The target was the DNA-binding transcriptional regulator BolA from Gammaproteobacteria.

Target sequence (residues cited without a prefix): MVIQQSITEKLQAALSPQYLDVVNESHMHSVPANSETHFKLVIVTDAFNAKRKVARQQHVYQLLAEELAGPVHALAMHTYTPDEWQDRAAPAPDSPNCLGGSKKDQG

Starting antibody Fv (heavy chain H: and light chain L:, each numbered sequentially): VH: QVQLVQSGAEVKKPGASVKVSCKAFGYISSFGANHWVRQAPGQGLEWVGWIMMINDVTNYAQKFQGRVTMTRDTSISTAYMELSRLRSDDTAVYYCARKGVPEGSYELRDYWGQGTMVTVSS VL: DIQMTQSPSSVSASVGDRVTIACRASQSIGYHLNWYQQRPGKAPQLLIYAASILSSGVPSRFSGSGSGTDFTLTINSLQPEDFATYYCQQRLISPITFGGGTKLEIK

This is the structural model for those sequences.
């Protein structure tokens, strides 16, 4: 996984992420499964504080310019600060009793 | 649909410079690089370099380092290649090329300009 | 730098023939190999990417195979429009390099 390792090392070095997931998604597309052409990133880092999503993406694109110019065909990314990541995991605001969301756990 | 349109043919003397433009029409993914590739008459394809359109990061083939400058103007979706201190063996067709994945598709598309003939002669 | 070696440099063949073109990389490039077709006076056109995936609109008589260092382009049942020059290209890492080309001529 030469490209996956390169992406991981570059992001770790530049962003010091609290959480980083670099997923080779090539198997989900019409390419050889281990071709290292399609990636999904989940990046959680304090380096994104005070940056909007476009600025975060531009920074990641700058860090990965060689991969994007060459082997990587598609790069999906999900960028968060640690606070945003924790808020994303927070329980839904639904009460425990009943909601229009079709949850079974109420009577 | 995507189309890359290049500036017209140029005739230059040795020692001059040339600047070729490559304008994109239609939607192209913003994370891709614009590559420049040349082809001397009767010869194969030779990579000159790339520039990232979203930022100005560049990478040039070693034989062109110091003589080539690639720039871009994202406001008009245009990439540029300038080659200086021209000599007769720079005579070639210069192509720009970009890769992209069209919206709603997972298939890679490779878009090429029509080519710009640069002739260097005394 | 990764050198790409194509063979043969030219092939004479008839309409209906099967032709194979070989491309060898000086070091492993995984699946990061494109094939291009170039008709006289025209820009190259992508035939195959990721070693084996046909670009949109490319006839099924074209196929690509291989990984690592050894790659093959096959054209089954040649048609008059297939007489052109074919190039392989590695896209793993800069400098991006092409094979020397294979000119396919009508016999």
């Amino acid at each position: 996984m030469v490209i996956q390792q390169s992406i991981t090392e570059k992001l770790q070095a530049a962003l010091s992420p609290q959480y980083l997931d670099v997923v080779n998604e090539s198997h989900m597309h019409s390419v050889p499964a281990n071709s290292e052409t399609h990636f999904k990133l989940v990046i959680v880092t304090d380096a994104f504080n005070a940056k909007r999503k476009v600025a975060r993406q531009q920074h990641v694109y700058q860090l990965l310019a060689e991969e994007l110019a060459g082997p990587v065909h598609a790069l999906a990314m999900h960028t968060y600060t640690p606070d945003e990541w924790q808020d994303r995991a927070a329980p839904a605001p639904d009460s425990p009793n009943c909601l229009g969301g079709s949850k079974k756990d109420q009577g | 649909q995507v189309q890359l349109v290049q500036s017209g043919a140029e005739v230059k003397k040795p020692g001059a410079s040339v600047k070729v433009s490559c304008k994109a029409f239609g939607y192209i993914s913003s994370f891709g690089a614009n590559h420049w590739v040349r082809q001397a008459p009767g010869q194969g394809l030779e990579w000159v370099g790339w520039i990232m359109m979203i930022n100005d990061v560049t990478n040039y083939a070693q034989k062109f380092q110091g003589r080539v400058t690639m720039t871009r103007d994202t406001s008009i979706s245009t990439a540029y290649m300038e080659l200086s201190r021209l000599r007769s063996d720079d005579t070639a067709v210069y192509y720009c090329a970009r890769k992209g994945v069209p919206e709603g598709s997972y298939e890679l598309r490779d878009y090429w300009g029509q080519g710009t003939m640069v002739t260097v002669s005394s | 730098d990764i050198q790409m070696t194509q063979s043969p440099s030219s092939v004479s063949a008839s309409v209906g023939d099967r032709v194979t073109i070989a491309c060898r990389a000086s070091q492993s490039i995984g699946y990061h190999l494109n094939w291009y077709q170039q008709r006289p006076g025209k820009a190259p056109q992508l035939l195959i990417y990721a070693a084996s995936i046909l670009s949109s609109g490319v006839p099924s008589r074209f196929s690509g195979s291989g990984s690592g260092t050894d790659f093959t382009l096959t054209i089954n049942s040649l048609q008059p429009e297939d007489f052109a020059t074919y190039y392989c290209q590695q896209r793993l890492i800069s400098p991006i390099t092409f094979g020397g080309g294979t000119k396919l001529e009508i016999k």

All structures and effects on binding were computed, and none was tested by experiment.

## Trial 1

The first trial combined H:N55L in CDR-H2 with H:G104H and H:S105D in CDR-H3. H:Asn55 lay against Gln62, while the other two had no consistent target contact. The modelled interaction got stronger, and the variant became the running best. H:Leu55 reached both Tyr61 and Gln62, and H:Asp105 met His29. Leucine may have suited the aromatic face of Tyr61 better than an amide did, although no swap was isolated.

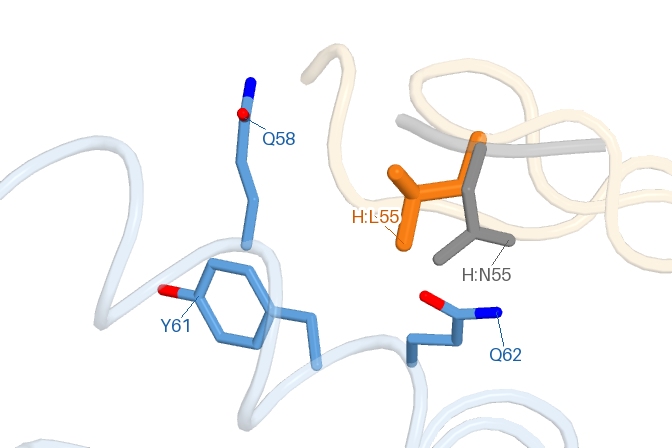
H:N55L is shown beside Gln58, Tyr61 and Gln62, with the old side chain gray, the new one orange and target residues blue. These views use one predicted model apiece and draw its polar contacts as dashes; the description keeps to bonds found in a majority of the models.

## Trial 2

H:A33V enlarged a CDR-H1 residue resting on Ala69, and H:Y106F removed the hydroxyl from a CDR-H3 residue that now lacked a regular partner. The calculation favored the pair, and both were carried forward. H:Val33 stayed on Ala69, H:Phe106 met His29 and hydrogen-bonded to His38 through its backbone, and H:Pro102 gained Leu68 and Ala74. Better seating of CDR-H3 was a plausible cause, but either swap could have been responsible.

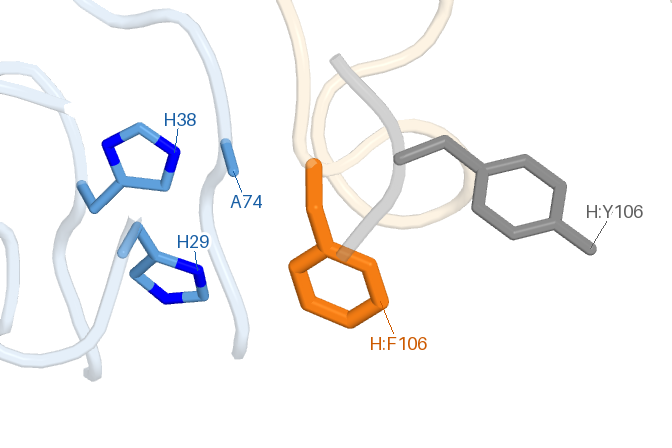
H:Y106F appears with His29, His38 and Ala74, the old binder overlaid on the new pose.

## Trial 3

H:F31L in CDR-H1 accompanied L:R91D in CDR-L3. H:Phe31 had no lasting contact, and L:Arg91 grazed Ala69, Gly70 and Pro71. The modelled interaction weakened. L:Asp91 touched Gly70 and hydrogen-bonded to His73, but the binder moved, and H:Lys99 lost its bonds to the backbone of Leu68 and Val72. The new bond probably did not repay those losses.

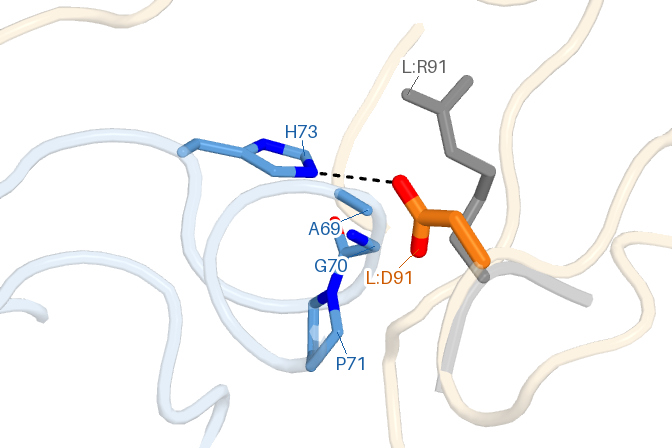
L:R91D is shown with Ala69, Gly70, Pro71 and His73.

## Trial 4

H:F31L and L:R91D returned, joined by H:V101I in CDR-H3. Of the old residues, only L:Arg91 made even light contact, from Ala69 to Pro71. This combination was strongly disfavored by the calculation. In a shifted pose, H:Leu31 met Tyr61 and L:Asp91 met Gly70, while H:Leu55 left Gln58 and Tyr61. H:Ile101, the only difference from trial 3, found no stable partner, so its extra bulk may have acted indirectly.

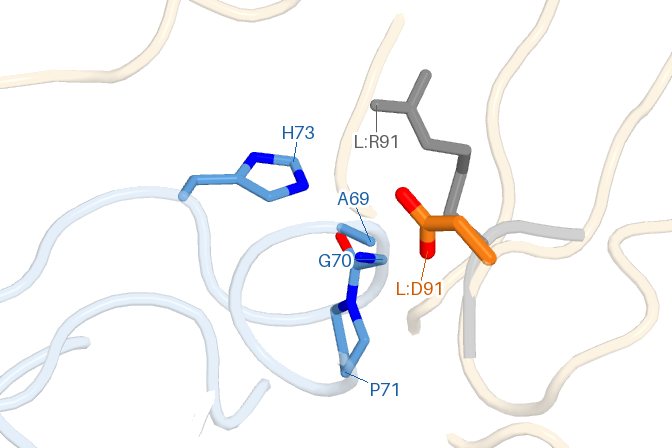
Ala69, Gly70, Pro71 and His73 are drawn around L:R91D.

## Trial 5

H:F31N and L:Y31N replaced an aromatic ring in each chain's first CDR. H:Phe31 had no regular partner, whereas L:Tyr31 covered Pro32, Asn34 and Ser35 in a target loop. The result was a weaker modelled interaction. H:Asn31 hydrogen-bonded to Tyr61 and L:Asn31 to Ser35, but the binder shifted and H:Pro102 left Leu68 and Ala74. Small polar groups apparently could not make up for the lost packing.

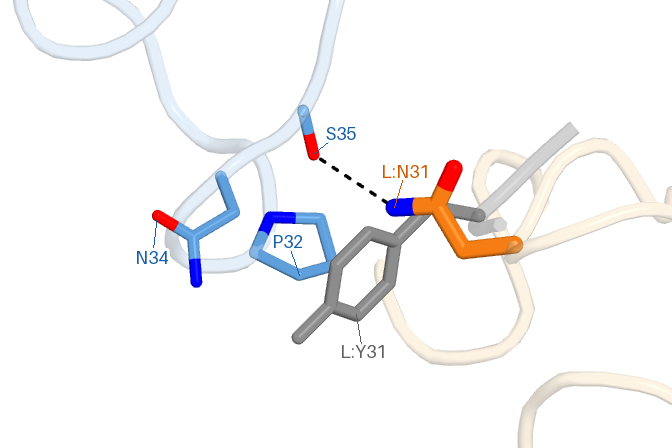
L:Y31N is shown against Pro32, Asn34 and Ser35.

## Trial 6

The swaps were H:V57W in CDR-H2 and L:L92Y and L:S94A in CDR-L3. H:Val57 brushed Gln62 and Ala65, L:Leu92 rested on Ile3, and L:Ser94 hydrogen-bonded to Glu66. The modelled interaction became much weaker, and the binder could not be placed reliably. Crowding by the large rings and loss of the serine hydroxyl were both possible causes.

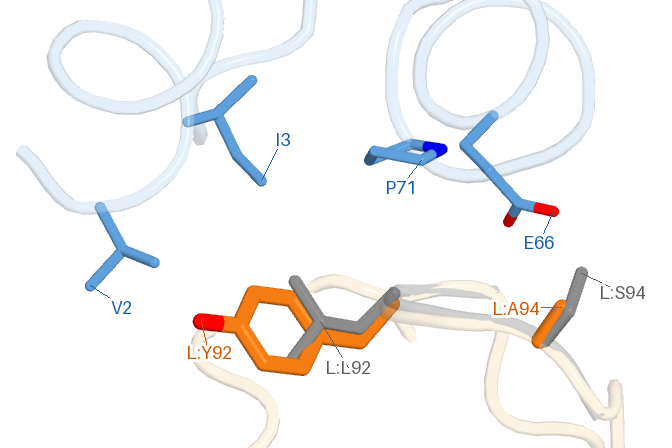
L:L92Y and L:S94A are overlaid on the earlier design's pose, with Val2, Ile3, Glu66 and Pro71.

## Trial 7

H:E103Q neutralized a CDR-H3 residue that hydrogen-bonded to Gln57, and L:L92R put a charge where leucine touched Ile3. The calculation disfavored the pair. L:Arg92 still reached Ile3, but H:Gln103 held no contact, and neighboring H:Pro102 lost Leu68, Ala74 and its backbone bond with Leu75. This suggested a loosening of CDR-H3, although a charge beside nonpolar Ile3 could also have been costly.

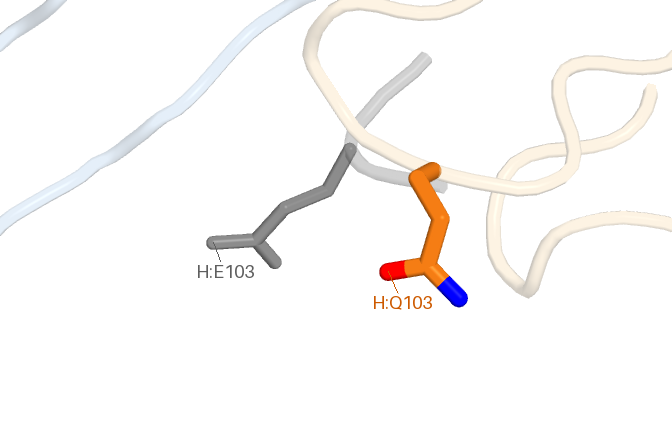
H:E103Q is shown with the old binder overlaid on the new pose and no target residue near enough to draw.

## Trial 8

This trial combined H:M52F, H:P102H and L:R91E. H:Met52 in CDR-H2 touched Tyr61, Ala65 and Leu68; H:Pro102 lay against Leu68, Ala74 and Leu75, pairing with the Leu75 backbone; and L:Arg91 skimmed Ala69 to Pro71. The modelled interaction got weaker. H:Phe52 kept Ala65 and Leu68, and L:Glu91 bonded to His73, but H:His102 merely grazed His73. Proline's rigid ring may have been holding CDR-H3 against the target strand.

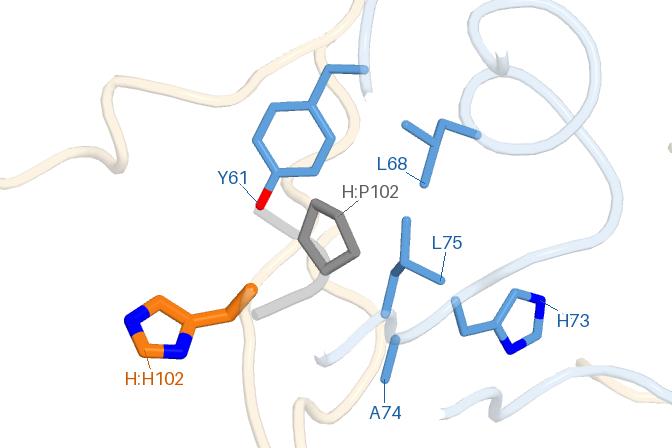
H:P102H appears with Tyr61, Leu68, His73, Ala74 and Leu75.

## Trial 9

Within CDR-L3, L:R91V replaced the arginine bordering Ala69, Gly70 and Pro71, and L:S94R replaced the serine bonded to Glu66. The variant was heavily disfavored by the calculation, and no dependable pose emerged. Arginine can pair with glutamate, but it may have been too long for a site that suited serine, and the loss of L:Arg91 could have mattered as much.

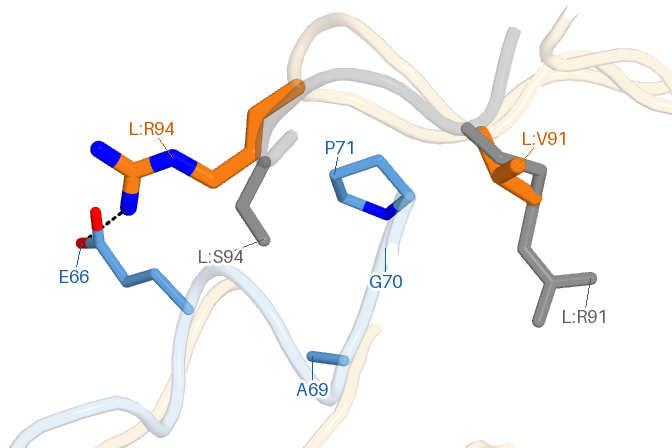
L:R91V and L:S94R are shown with Glu66, Ala69, Gly70 and Pro71.

## Trial 10

L:Y31N, L:R91E and L:I93T were made together. The tyrosine covered Pro32, Asn34 and Ser35, the arginine brushed Ala69 to Pro71, and the CDR-L3 isoleucine had no consistent contact. A much weaker modelled interaction followed. L:Asn31 bonded to Ser35 and L:Glu91 to His73, while L:Thr93 stayed unengaged. As in trial 3, the binder moved and H:Lys99 lost the Leu68 and Val72 backbone, which probably contributed.

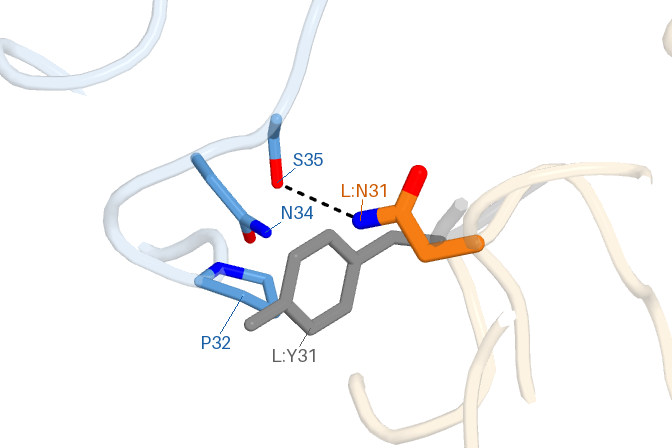
Pro32, Asn34 and Ser35 are drawn beside L:Y31N.

## Trial 11

Next came H:H35W, H:V101M and L:I53M. H:His35 in CDR-H1 hydrogen-bonded to the Ala69 backbone, H:Val101 had no regular partner, and L:Ile53 in CDR-L2 touched Ser30, Val31 and Pro32. The calculation disfavored the set. L:Met53 preserved those loop contacts, but neither H:Trp35 nor H:Met101 engaged the target. Losing the histidine's bond to a bulkier ring was a likely cost.

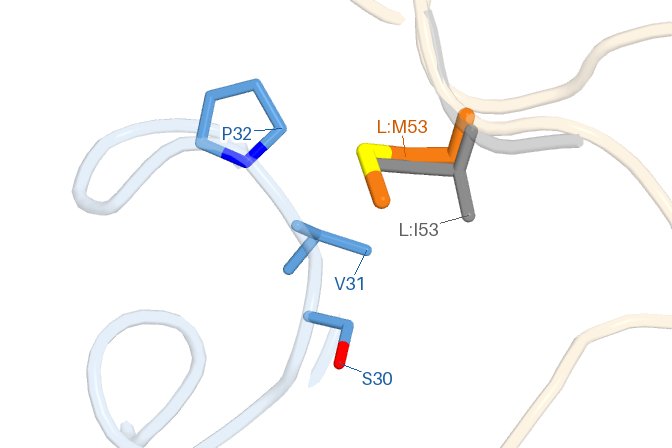
L:I53M is shown with Ser30, Val31 and Pro32.

## Trial 12

H:V57L, H:G100E and L:I53V altered three loops. H:Val57 lightly touched Gln62 and Ala65, H:Gly100 in CDR-H3 had no lasting contact, and L:Ile53 spanned Ser30 to Pro32. The modelled interaction strengthened, and all three swaps entered the running best. H:Leu57 settled on Gln62, H:Glu100 grazed His73, and L:Val53 kept Ser30 and Val31. Elsewhere, H:Phe31 gained Tyr61 and Leu68 and H:Val101 gained Leu68, though H:Met52 left that residue. The benefit may have come from this redistributed nonpolar packing, which could not be assigned to one swap.

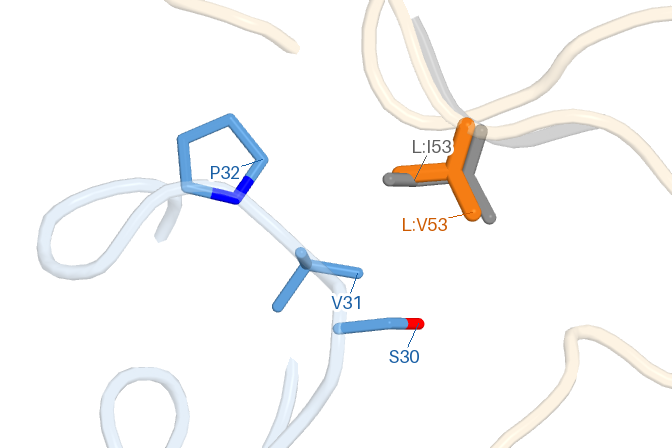
L:I53V appears beside Ser30, Val31 and Pro32.

## Trial 13

H:V33K, H:V101I and L:I93L were tried together. H:Val33 rested on Ala69, H:Val101 now lay on Leu68 and Ala74, and L:Ile93 just reached Glu66. The calculation strongly disfavored the variant and left its placement uncertain. No contacts were available to explain this, although a long, charged lysine would plausibly fit poorly against the methyl group of Ala69.

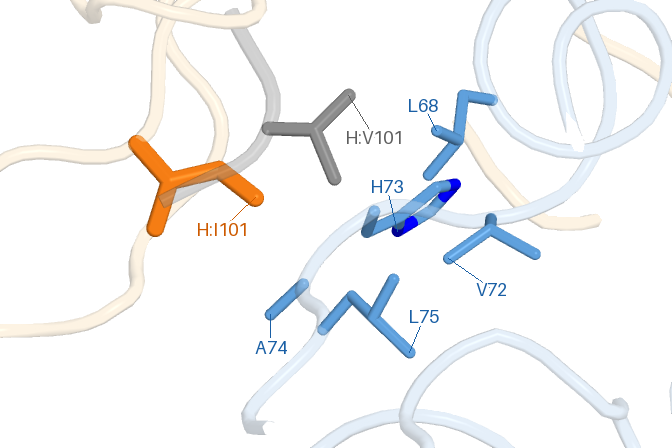
H:V101I is overlaid on the earlier design's pose, with Leu68, Val72, His73, Ala74 and Leu75.

## Trial 14

H:V101I enlarged the valine on Leu68 and Ala74, while L:R91D reversed the charge of the residue skimming Gly70 and Pro71. The modelled interaction grew weaker. H:Ile101 kept both partners and L:Asp91 touched Gly70, but H:Phe31 lost Leu68 and the H:Asp105 backbone lost its bond to His38. Because other contacts were gained, these changes did not clearly explain the outcome.

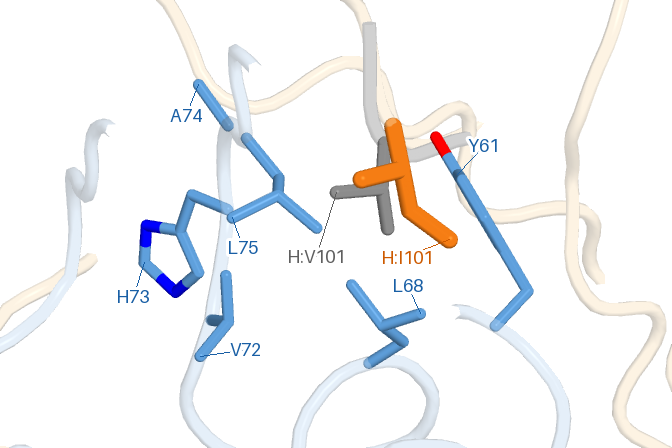
H:V101I is shown among Tyr61, Leu68, Val72, His73, Ala74 and Leu75.

## Trial 15

H:D110L changed a CDR-H3 residue without regular target contact, and L:Y31N removed the ring over Pro32, Asn34 and Ser35. The modelled interaction was essentially unchanged, and neither swap was kept. H:Leu110 remained unengaged, and L:Asn31 bonded to Ser35 while L:His32 lost its bond to that residue's backbone. The tyrosine therefore seemed replaceable here, unless H:D110L masked a cost.

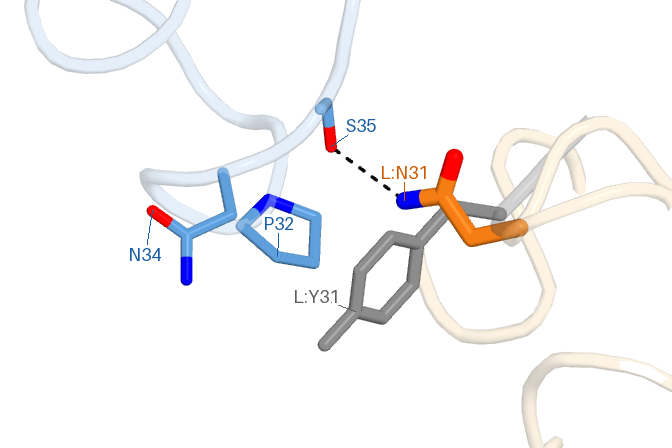
L:Y31N is drawn with Pro32, Asn34 and Ser35.

## Trial 17's predecessor

## Trial 16

H:W50L in CDR-H2, L:Y49N in the framework and L:L92W in CDR-L3 were combined. H:Trp50 covered Ala65 and Ala69, L:Tyr49 touched Val31 and His73, and L:Leu92 met Ile3. The modelled interaction weakened sharply, with no trustworthy pose. Small helical alanines leave room for a broad ring, so shrinking H:Trp50 may have opened a gap, but the other swaps could equally have contributed.

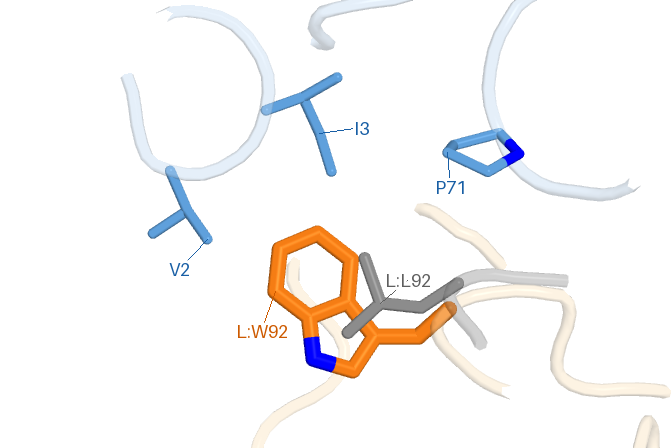
L:L92W is overlaid on the earlier design's pose, with Val2, Ile3 and Pro71.

## Trial 17

L:Y31N was paired with L:R91E, replacing the tyrosine on Pro32, Asn34 and Ser35 and the arginine bordering Gly70 and Pro71. The pair was disfavored by the calculation. L:Asn31 again bonded to Ser35, and L:Glu91 touched Gly70 and bonded to His73. Since L:Y31N had been tolerated in trial 15, L:R91E was the likelier cause. Arginine's positive charge may have complemented backbone carbonyls at the helix end, as neither an acid nor valine could.

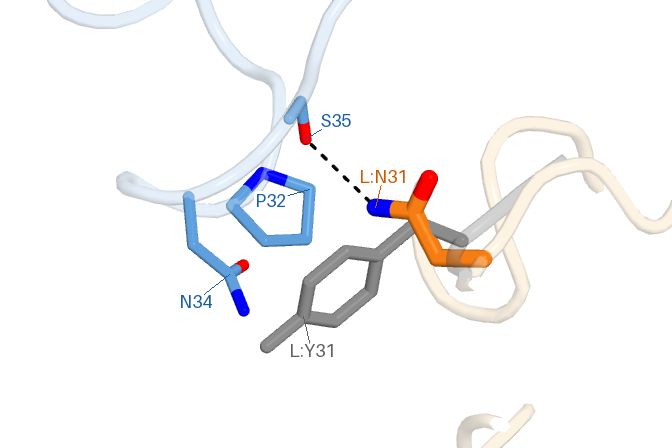
L:Y31N appears next to Pro32, Asn34 and Ser35.

## The final design and the target's preferences

The overall best design came from trial 12 and carried H:A33V, H:N55L, H:V57L, H:G100E, H:G104H, H:S105D, H:Y106F and L:I53V. Its modelled interaction was much stronger than that of the starting design, and its interface was predicted with moderate confidence.

Final sequence: VH: QVQLVQSGAEVKKPGASVKVSCKAFGYISSFGVNHWVRQAPGQGLEWVGWIMMILDLTNYAQKFQGRVTMTRDTSISTAYMELSRLRSDDTAVYYCARKEVPEHDFELRDYWGQGTMVTVSS VL: DIQMTQSPSSVSASVGDRVTIACRASQSIGYHLNWYQQRPGKAPQLLIYAASVLSSGVPSRFSGSGSGTDFTLTINSLQPEDFATYYCQQRLISPITFGGGTKLEIK

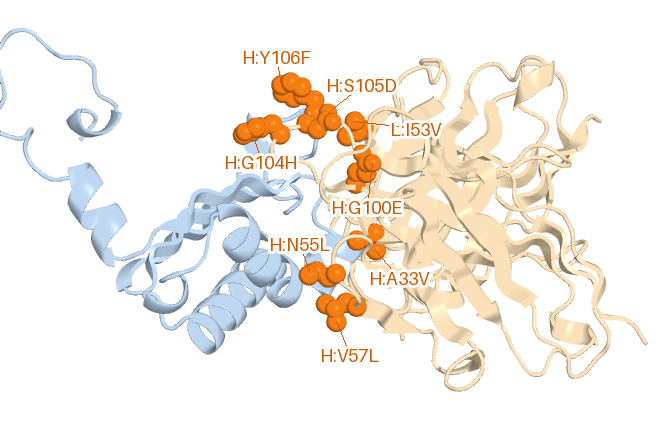
The final complex is shown with the target pale blue, the binder pale orange and side chains that differ from the start as orange spheres.

The predictions favored nonpolar cover for the target helix from Tyr61 to Ala69, with aromatic H:Phe31 and H:Trp50, compact H:Val33, and H:Met52, H:Leu55 and H:Leu57. They also favored keeping hydrogen-bond donors nearby: H:His35 for the Ala69 backbone, H:Lys99 for the backbone of Leu68, Gly70 and Val72, and H:Asn59 and L:Ser94 for Glu66. H:Val101 and H:Pro102 suited the strand at Ala74 and Leu75, while H:Leu108 and L:Tyr49 met His73 and L:Val53 met the loop at Ser30 and Val31.

Because swaps came in groups, the warnings were inferences. The calculation disfavored every variant that replaced L:Arg91, L:Leu92 or L:Ser94, or that enlarged H:Val101, as well as the one that put lysine in place of H:Val33. Above all, it favored preserving the packing and backbone bonds around the helix end over gaining a new hydrogen bond to His73.